# Designing a minibinder for bis(5'-nucleosyl)-tetraphosphatase

Target, bis(5'-nucleosyl)-tetraphosphatase (symmetrical) from Eubacteriales: MWSKEQILQHLKENLKESRYNHTLGVVDMAKRLADINGVDQERAELAALIHDCAKNLHIDELFKILQDNSIEVDEIERISPQLLHGKVGAVLGEKLMNISDKEILSAVKYHTTGKANMSTLEKIIYIADYIEPNRNFDGVDKLREITIENLDRGVLGGIDNTLVYIIKNGGLIHPNTVEARNYLINTLKEVNK

Starting binder: DEERLRELAAELFIAFRYYGYDPEFLKKLLGEDGELTEETEEALKYMSENDREEFEDFLEEFQ

In silico complex, binder last:
Amino acid sequence: MWSKEQILQHLKENLKESRYNHTLGVVDMAKRLADINGVDQERAELAALIHDCAKNLHIDELFKILQDNSIEVDEIERISPQLLHGKVGAVLGEKLMNISDKEILSAVKYHTTGKANMSTLEKIIYIADYIEPNRNFDGVDKLREITIENLDRGVLGGIDNTLVYIIKNGGLIHPNTVEARNYLINTLKEVNK
Amino acid sequence: DEERLRELAAELFIAFRYYGYDPEFLKKLLGEDGELTEETEEALKYMSENDREEFEDFLEEFQ
């Protein structure tokens, strides 16, 4: 497995400065949420470091990497190929950086769309990407407060914000995001019983 | 109106994070001359410097 130093150097060479700064922000938030939620901070840091490693790749290169590794592209991803950066990032984490932790790779793979039954690490990476310290969109401070108090409610809030804006703008919704929301809603109902 | 501009900035951020590039969404940000609408340009001021730079870099690739 690559060292942290090797990963950081790769990111500096392959990401624009703004994306690199975002990645460091996600590391900071993910480690904080990991500490609060009983997840290994080093695992959270690694997942955060690599989550966007494919972000600045050209779309043709995203498709080529997936094809070379026999990984399927679904209909929504073909229409919105930027969604592929999570899948490609997981491939690079596994094949280039020799990361074998399947939960870390899954957190990278699903960090944009979410999925049904996300692990605590997967939830942390999903919401950390959304609320990391460099974000200043309206409502982000409140969402940070909610997330620190209850990770599941924070993730639900991020998903809901995303779905509201997608629907308002007439965009396509990836089924994974719907399934992620449904799973969280049902989980929160069971806890409140 | 500041509240509307902040809402539009949040919409830009979310669209960017989820879609990356979506020609139909981006067309809503442009006027008939192919330039960013005045409202969109004002909304960019309510994004963080980091998020604004990412949005602007993305627009250069689109155009």

All structures and binding changes here are computed predictions, not laboratory measurements.

## Helices 1 and 4

Problem 1. Binder Glu7 pairs with target Lys168, Phe13 rests against target Tyr130, Arg135 and Phe137, and Tyr21's backbone bonds to target Gln82. What does E7Y/F13W/Y21H do?

Solution. The variant is a poorer predicted binder, so the start remains the reference. Trp13 keeps the same neighbors and His21 meets target Ile59 and Gln82. Tyr7 trades a salt bridge for a hydrogen bond, a possible cost.

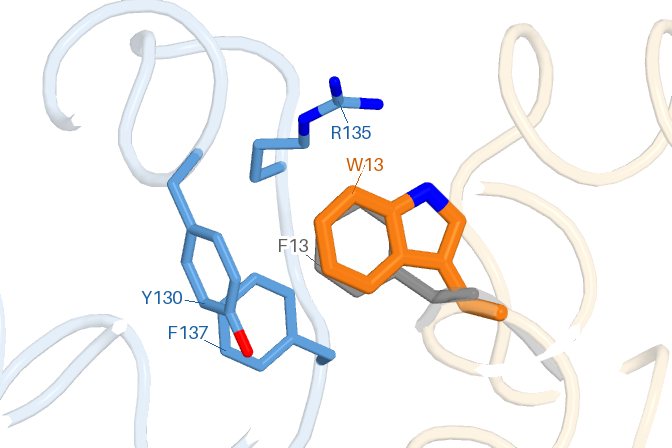
F13W, old side chain gray and new orange, with target Tyr130, Arg135 and Phe137 in blue. Dashes in these pictures mark polar contacts in a single prediction; the text counts only contacts that most of the models share.

Problem 2. Binder Tyr46 and Glu53 graze the target, while Glu54 bonds to target Ser18 and Arg19. How does Y46P/E53F/E54D fare?

Solution. The calculation strongly disfavors it and finds no reliable placement. Proline may disrupt helix 3.

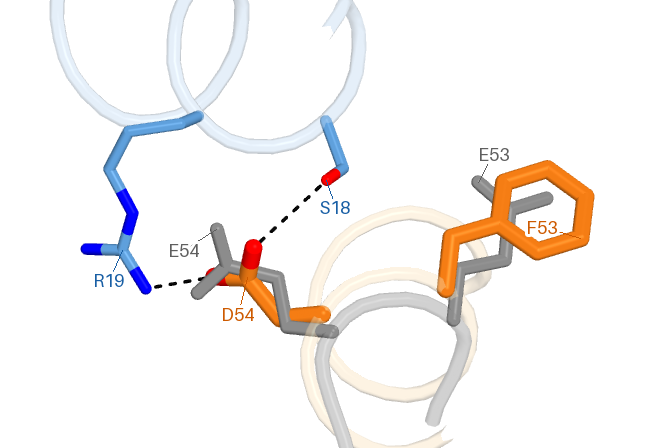
E54D and E53F near target Ser18 and Arg19.

Problem 3. Beside binder Phe13, Ile14 contacts target Asn161, Thr162 and Tyr165; binder Gly20 and Phe25 make little contact. What follows from F13Y/I14S/G20H/F25N?

Solution. Predicted binding is far poorer and the pose uncertain. Small, polar serine may leave a nonpolar patch uncovered.

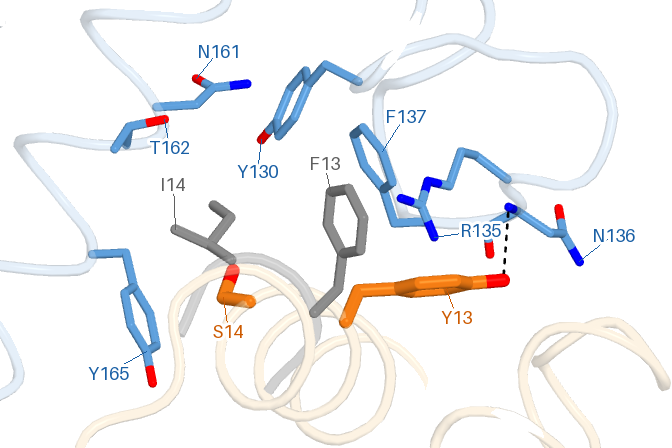
F13Y and I14S with target Tyr130, Phe137, Thr162 and Tyr165.

Problem 4. Binder Phe16 grazes target Lys55, Tyr19 leans on target Ile166, and Glu54 pairs with target Arg19. What about F16A/Y19G/E54N?

Solution. This far better predicted binder becomes the reference. Asn54 hydrogen-bonds to target Arg19, and the pose shifts, bringing binder Glu7 and Ala10 against target Tyr165. Removing two bulky rings may let helix 1 settle differently.

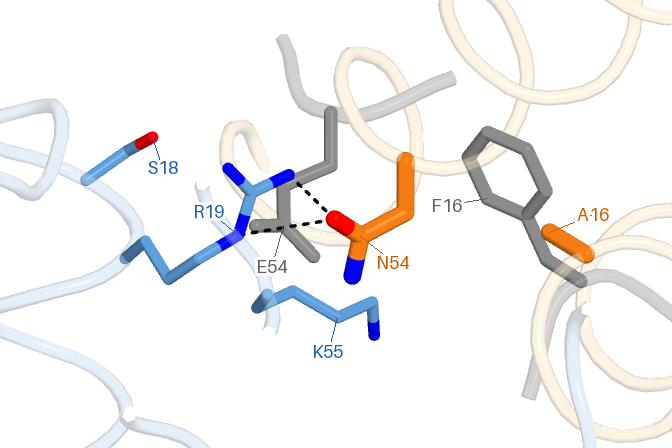
E54N and F16A with target Ser18, Arg19 and Lys55.

Problem 5. Binder Tyr18 touches target Leu83, Thr162 and Ile166 and bonds to His174 and Thr177. Binder Glu7 engages target Tyr165 and Lys168, and Glu53 target Ser18. How does E7Y/Y18V/E53L compare?

Solution. It is disfavored by the calculation. Val18 retains only target Ile166, Leu53 cannot keep the hydrogen bond, and Tyr7 again forfeits the salt bridge. Any of these could matter.

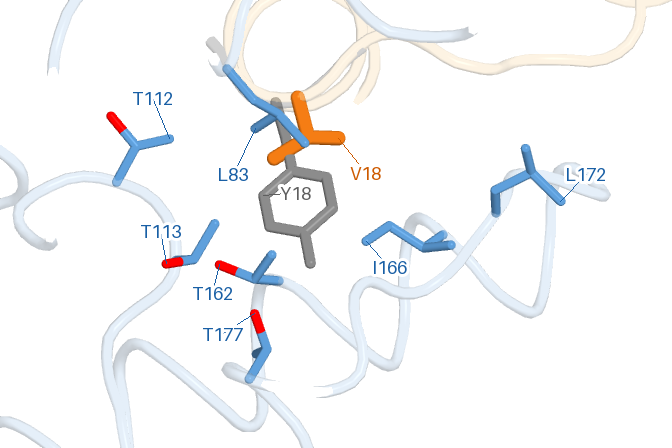
Y18V among target Leu83, Thr162, Ile166 and Thr177.

Problem 6. Binder Glu11, Asp51 and Asn54 engage target Lys168, Arg135 and Arg19, respectively. What does E11D/D51A/N54D do?

Solution. A far poorer predicted binder results. Both new aspartates form salt bridges, but Ala51 loses target Arg135 and binder Glu7 leaves target Tyr165, losses that may outweigh them.

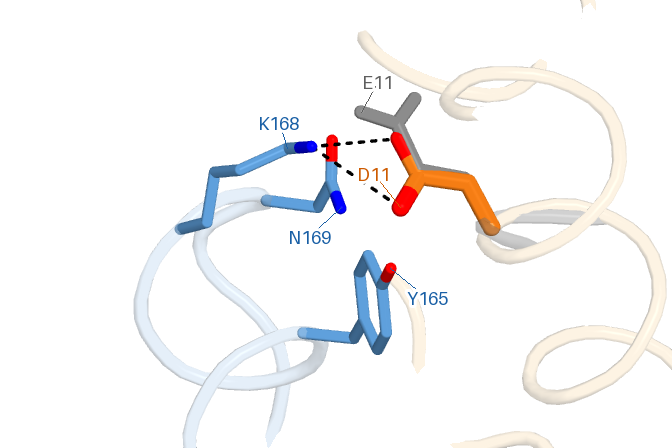
E11D beside target Tyr165, Lys168 and Asn169.

## The loops and neighboring helix faces

Problem 7. The backbone of binder Gly20 bonds to target Ser80 and Leu172, and that of Ser48 to target Asn136. Binder Phe62 touches target Gln82. How does G20H/S48A/F62I fare?

Solution. It is strongly disfavored, with no dependable modelled complex. Histidine may crowd the loop at position 20, which would also fit trial 3.

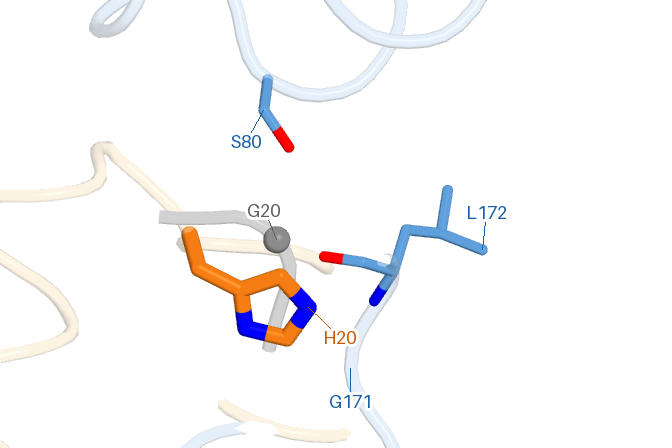
G20H near target Ser80, Gly171 and Leu172.

Problem 8. Binder Glu7 pairs with target Lys168, Ile14 contacts target Tyr130, Thr162, Tyr165 and Ile166, and Asn50 touches target Ser18 and His22. What about E7D/I14V/N50Y?

Solution. Predicted binding is about level, and the reference stays. Asp7 preserves the salt bridge, Val14 loses target Tyr130, and Tyr50 hydrogen-bonds to target His22 and Asp52. Gains and losses may cancel.

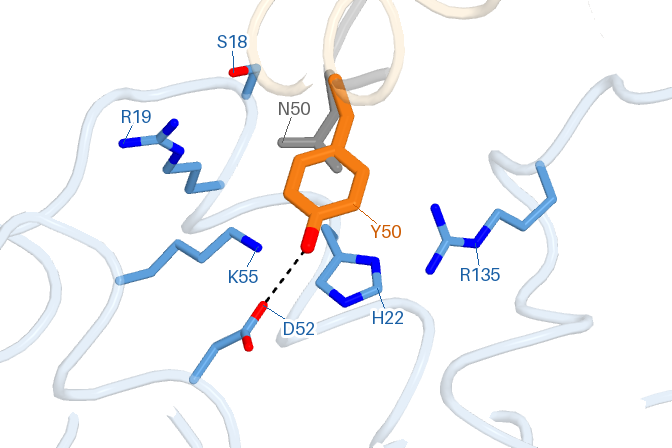
N50Y with target Ser18, Arg19, His22, Asp52 and Arg135.

Problem 9. Binder Ala10 and Glu11 lie against target Tyr165, Glu11 also pairing with target Lys168; binder Glu61 touches target Ile59. What follows from A10M/E11R/E61Y?

Solution. The calculation favors it, making it the reference. Met10 reaches target Phe137, Arg11 hydrogen-bonds to target Asn169 and the Lys168 backbone, and Tyr61 stays on target Ile59. Fuller nonpolar packing and new hydrogen bonds plausibly repay the lost salt bridge.

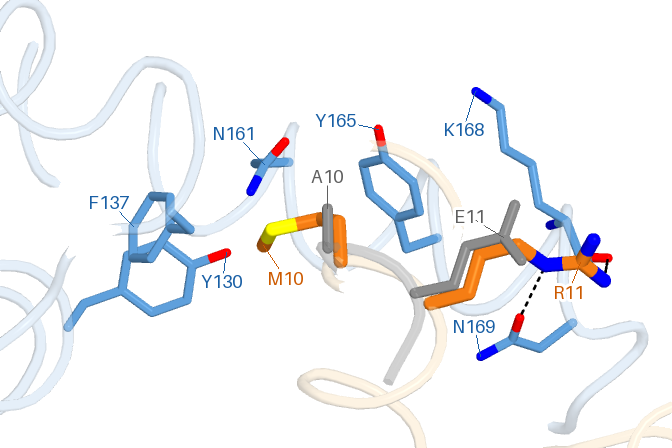
E11R and A10M with target Phe137, Tyr165, Lys168 and Asn169.

## Helix 4 and the middle of the interface

Problem 10. Binder Tyr18 reaches target Leu83 and Thr177, Asp51 pairs with target Arg135, and Glu53 bonds to target Ser18. How does Y18S/D51T/E53M compare?

Solution. It is a far poorer predicted binder and cannot be placed reliably. Removing two acids beside a basic surface may be responsible.

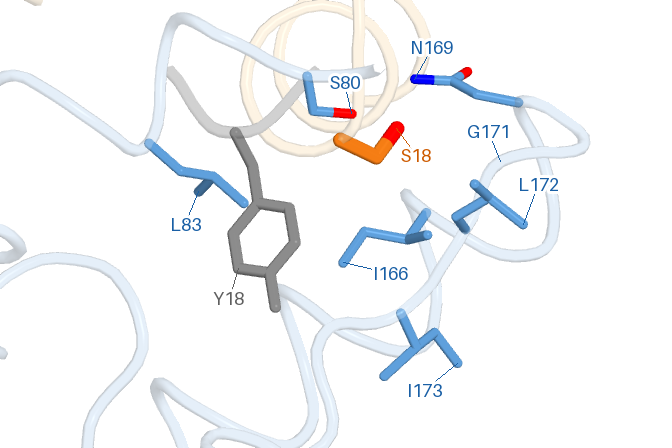
Y18S, overlaid on the reference pose, with target Leu83, Ile166 and Leu172.

Problem 11. Binder Phe13 sits against target Tyr130, Arg135 and Phe137, Glu49 and Glu53 meet target Ser18, and Asp57 pairs with target Lys16 and Arg19. What does F13E/E49S/E53K/D57S do?

Solution. The calculation heavily disfavors it, leaving the pose unresolved. Glutamate probably suits the aromatic patch badly, and helix 4 loses negative charge near positive target residues.

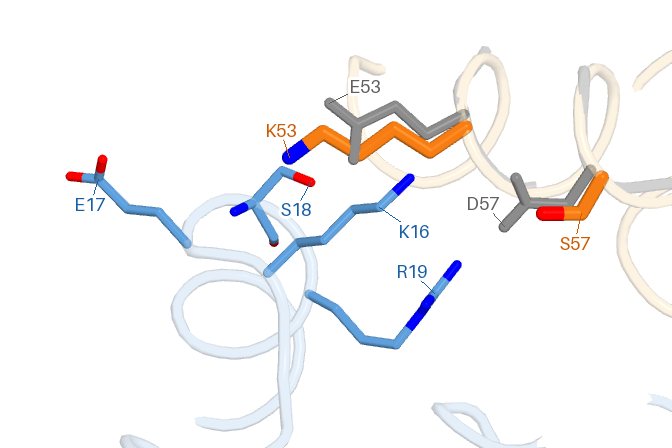
D57S and E53K, overlaid on the reference pose, with target Lys16, Ser18 and Arg19.

Problem 12. Binder Arg6 touches target Asp138, Ile14 contacts target Thr162, Tyr165 and Ile166, and Asp22 meets target Asn169 and Gly170. What about R6K/I14V/D22S?

Solution. Predicted binding hardly moves, and these mutations are not kept. Lys6 gains a salt bridge to target Asp138 and Ser22 a hydrogen bond to target Asn169, perhaps offsetting Val14's loss of target Ile166.

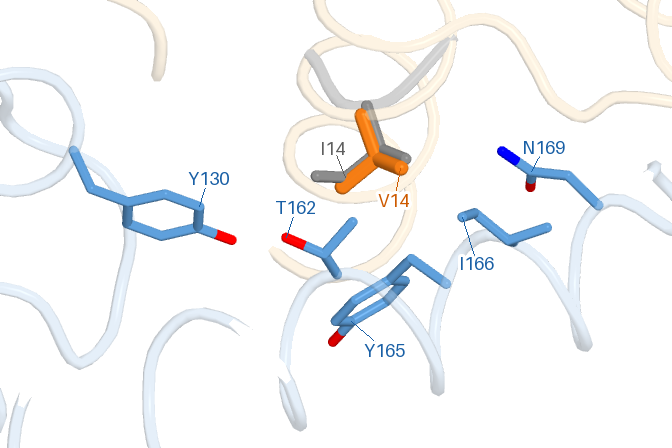
I14V beside target Thr162, Tyr165 and Ile166.

Problem 13. Binder Ala15 and Ala16 adjoin target Gln82, Asn54 bonds to target Arg19, and Asp57 pairs with target Lys16 and Arg19. How does A15L/A16G/N54Q/D57F fare?

Solution. The calculation has no clear preference, so the reference holds. Leu15 and Gly16 keep the old contacts, and Gln54 adds target Lys55. Phe57 finds target Ile59, which may compensate for the lost salt bridges.

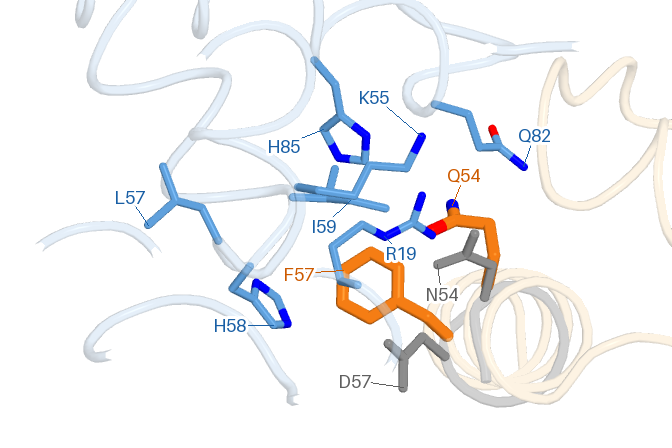
N54Q and D57F with target Arg19, Lys55 and Ile59.

## Around the loop after helix 1

Problem 14. Binder Asp22, Asp51, Glu53 and Phe62 contact target Asn169, Arg135, Ser18 and Pro81, respectively. What follows from D22Y/D51Y/E53T/F62N?

Solution. Predicted binding is much poorer. Tyr22 lies on target Gly170 and Gly171 without the backbone bond to Asn169, and Asn62 makes little contact. Tyr51 and Thr53 hydrogen-bond to target Arg135, probably a weak substitute for the salt bridge.

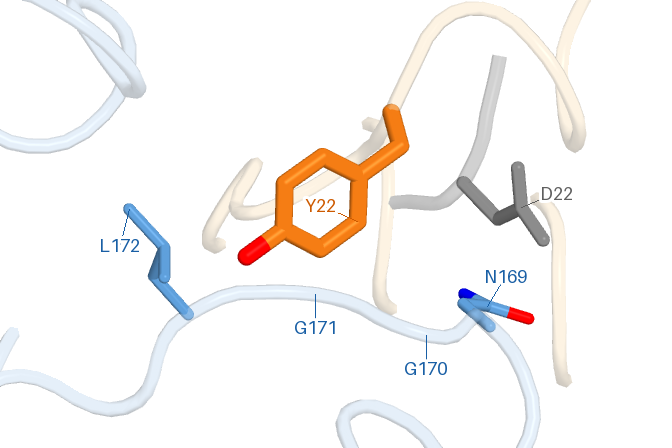
D22Y near target Asn169, Gly170 and Gly171.

Problem 15. Binder Glu7 pairs with target Lys168, and Tyr18 reaches past target Ile166 to bond with His174 and Thr177. The backbones of binder Gly20 and Asp22 engage target Ser80, Gly171 and Asn169. What does E7D/Y18N/G20A/D22S do?

Solution. It gives a better predicted binder and is kept. Asp7 holds the salt bridge, while Asn18 retains only target Ile166. Ala20 also touches that residue, Ala20 and Ser22 bond to target Asn169, and binder Gly19 bonds to target Ser80. A closer-fitting loop may outweigh the lost tyrosine contacts, though no mutation is tested alone.

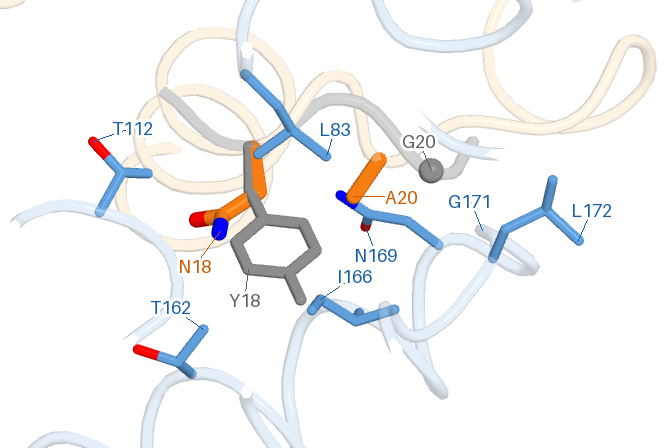
Y18N and G20A with target Leu83, Ile166 and Asn169.

## The whole interface

The best design carries the mutations of trials 4, 9 and 15 and is a far better predicted binder than the start: DEERLRDLAMRLFIAARNGAYSPEFLKKLLGEDGELTEETEEALKYMSENDRENFEDFLEYFQ

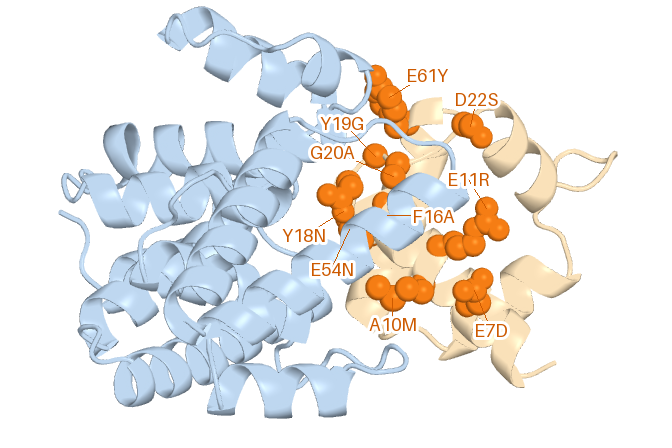
The final complex, target pale blue and binder pale orange, with side chains changed from the start as orange spheres.

Because mutations always come in groups, preferences at single positions are inferences. On binder helix 1, the predictions favor nonpolar Met10, Phe13 and Ile14 across target Tyr130, Phe137, Tyr165 and Ile166. Around them, an acid at binder position 7 pairs with target Lys168, Arg11 bonds to target Asn169, and the unvaried Arg17 pairs with target Asp129.

Small residues are favored at binder positions 16, 19, 20 and 22, with the loop backbone bonding to target Ser80 and Asn169. Position 18 needs no ring. On helix 4, the predictions favor Asp51 facing target Arg135 and Glu53 facing target Ser18, while Asp57 appears replaceable.

The calculation disfavors every variant that replaces binder Phe13, Asp51 or Glu53, as well as those with tyrosine at 7 or 22, serine at 14, histidine at 20, proline at 46 or aspartate at 54.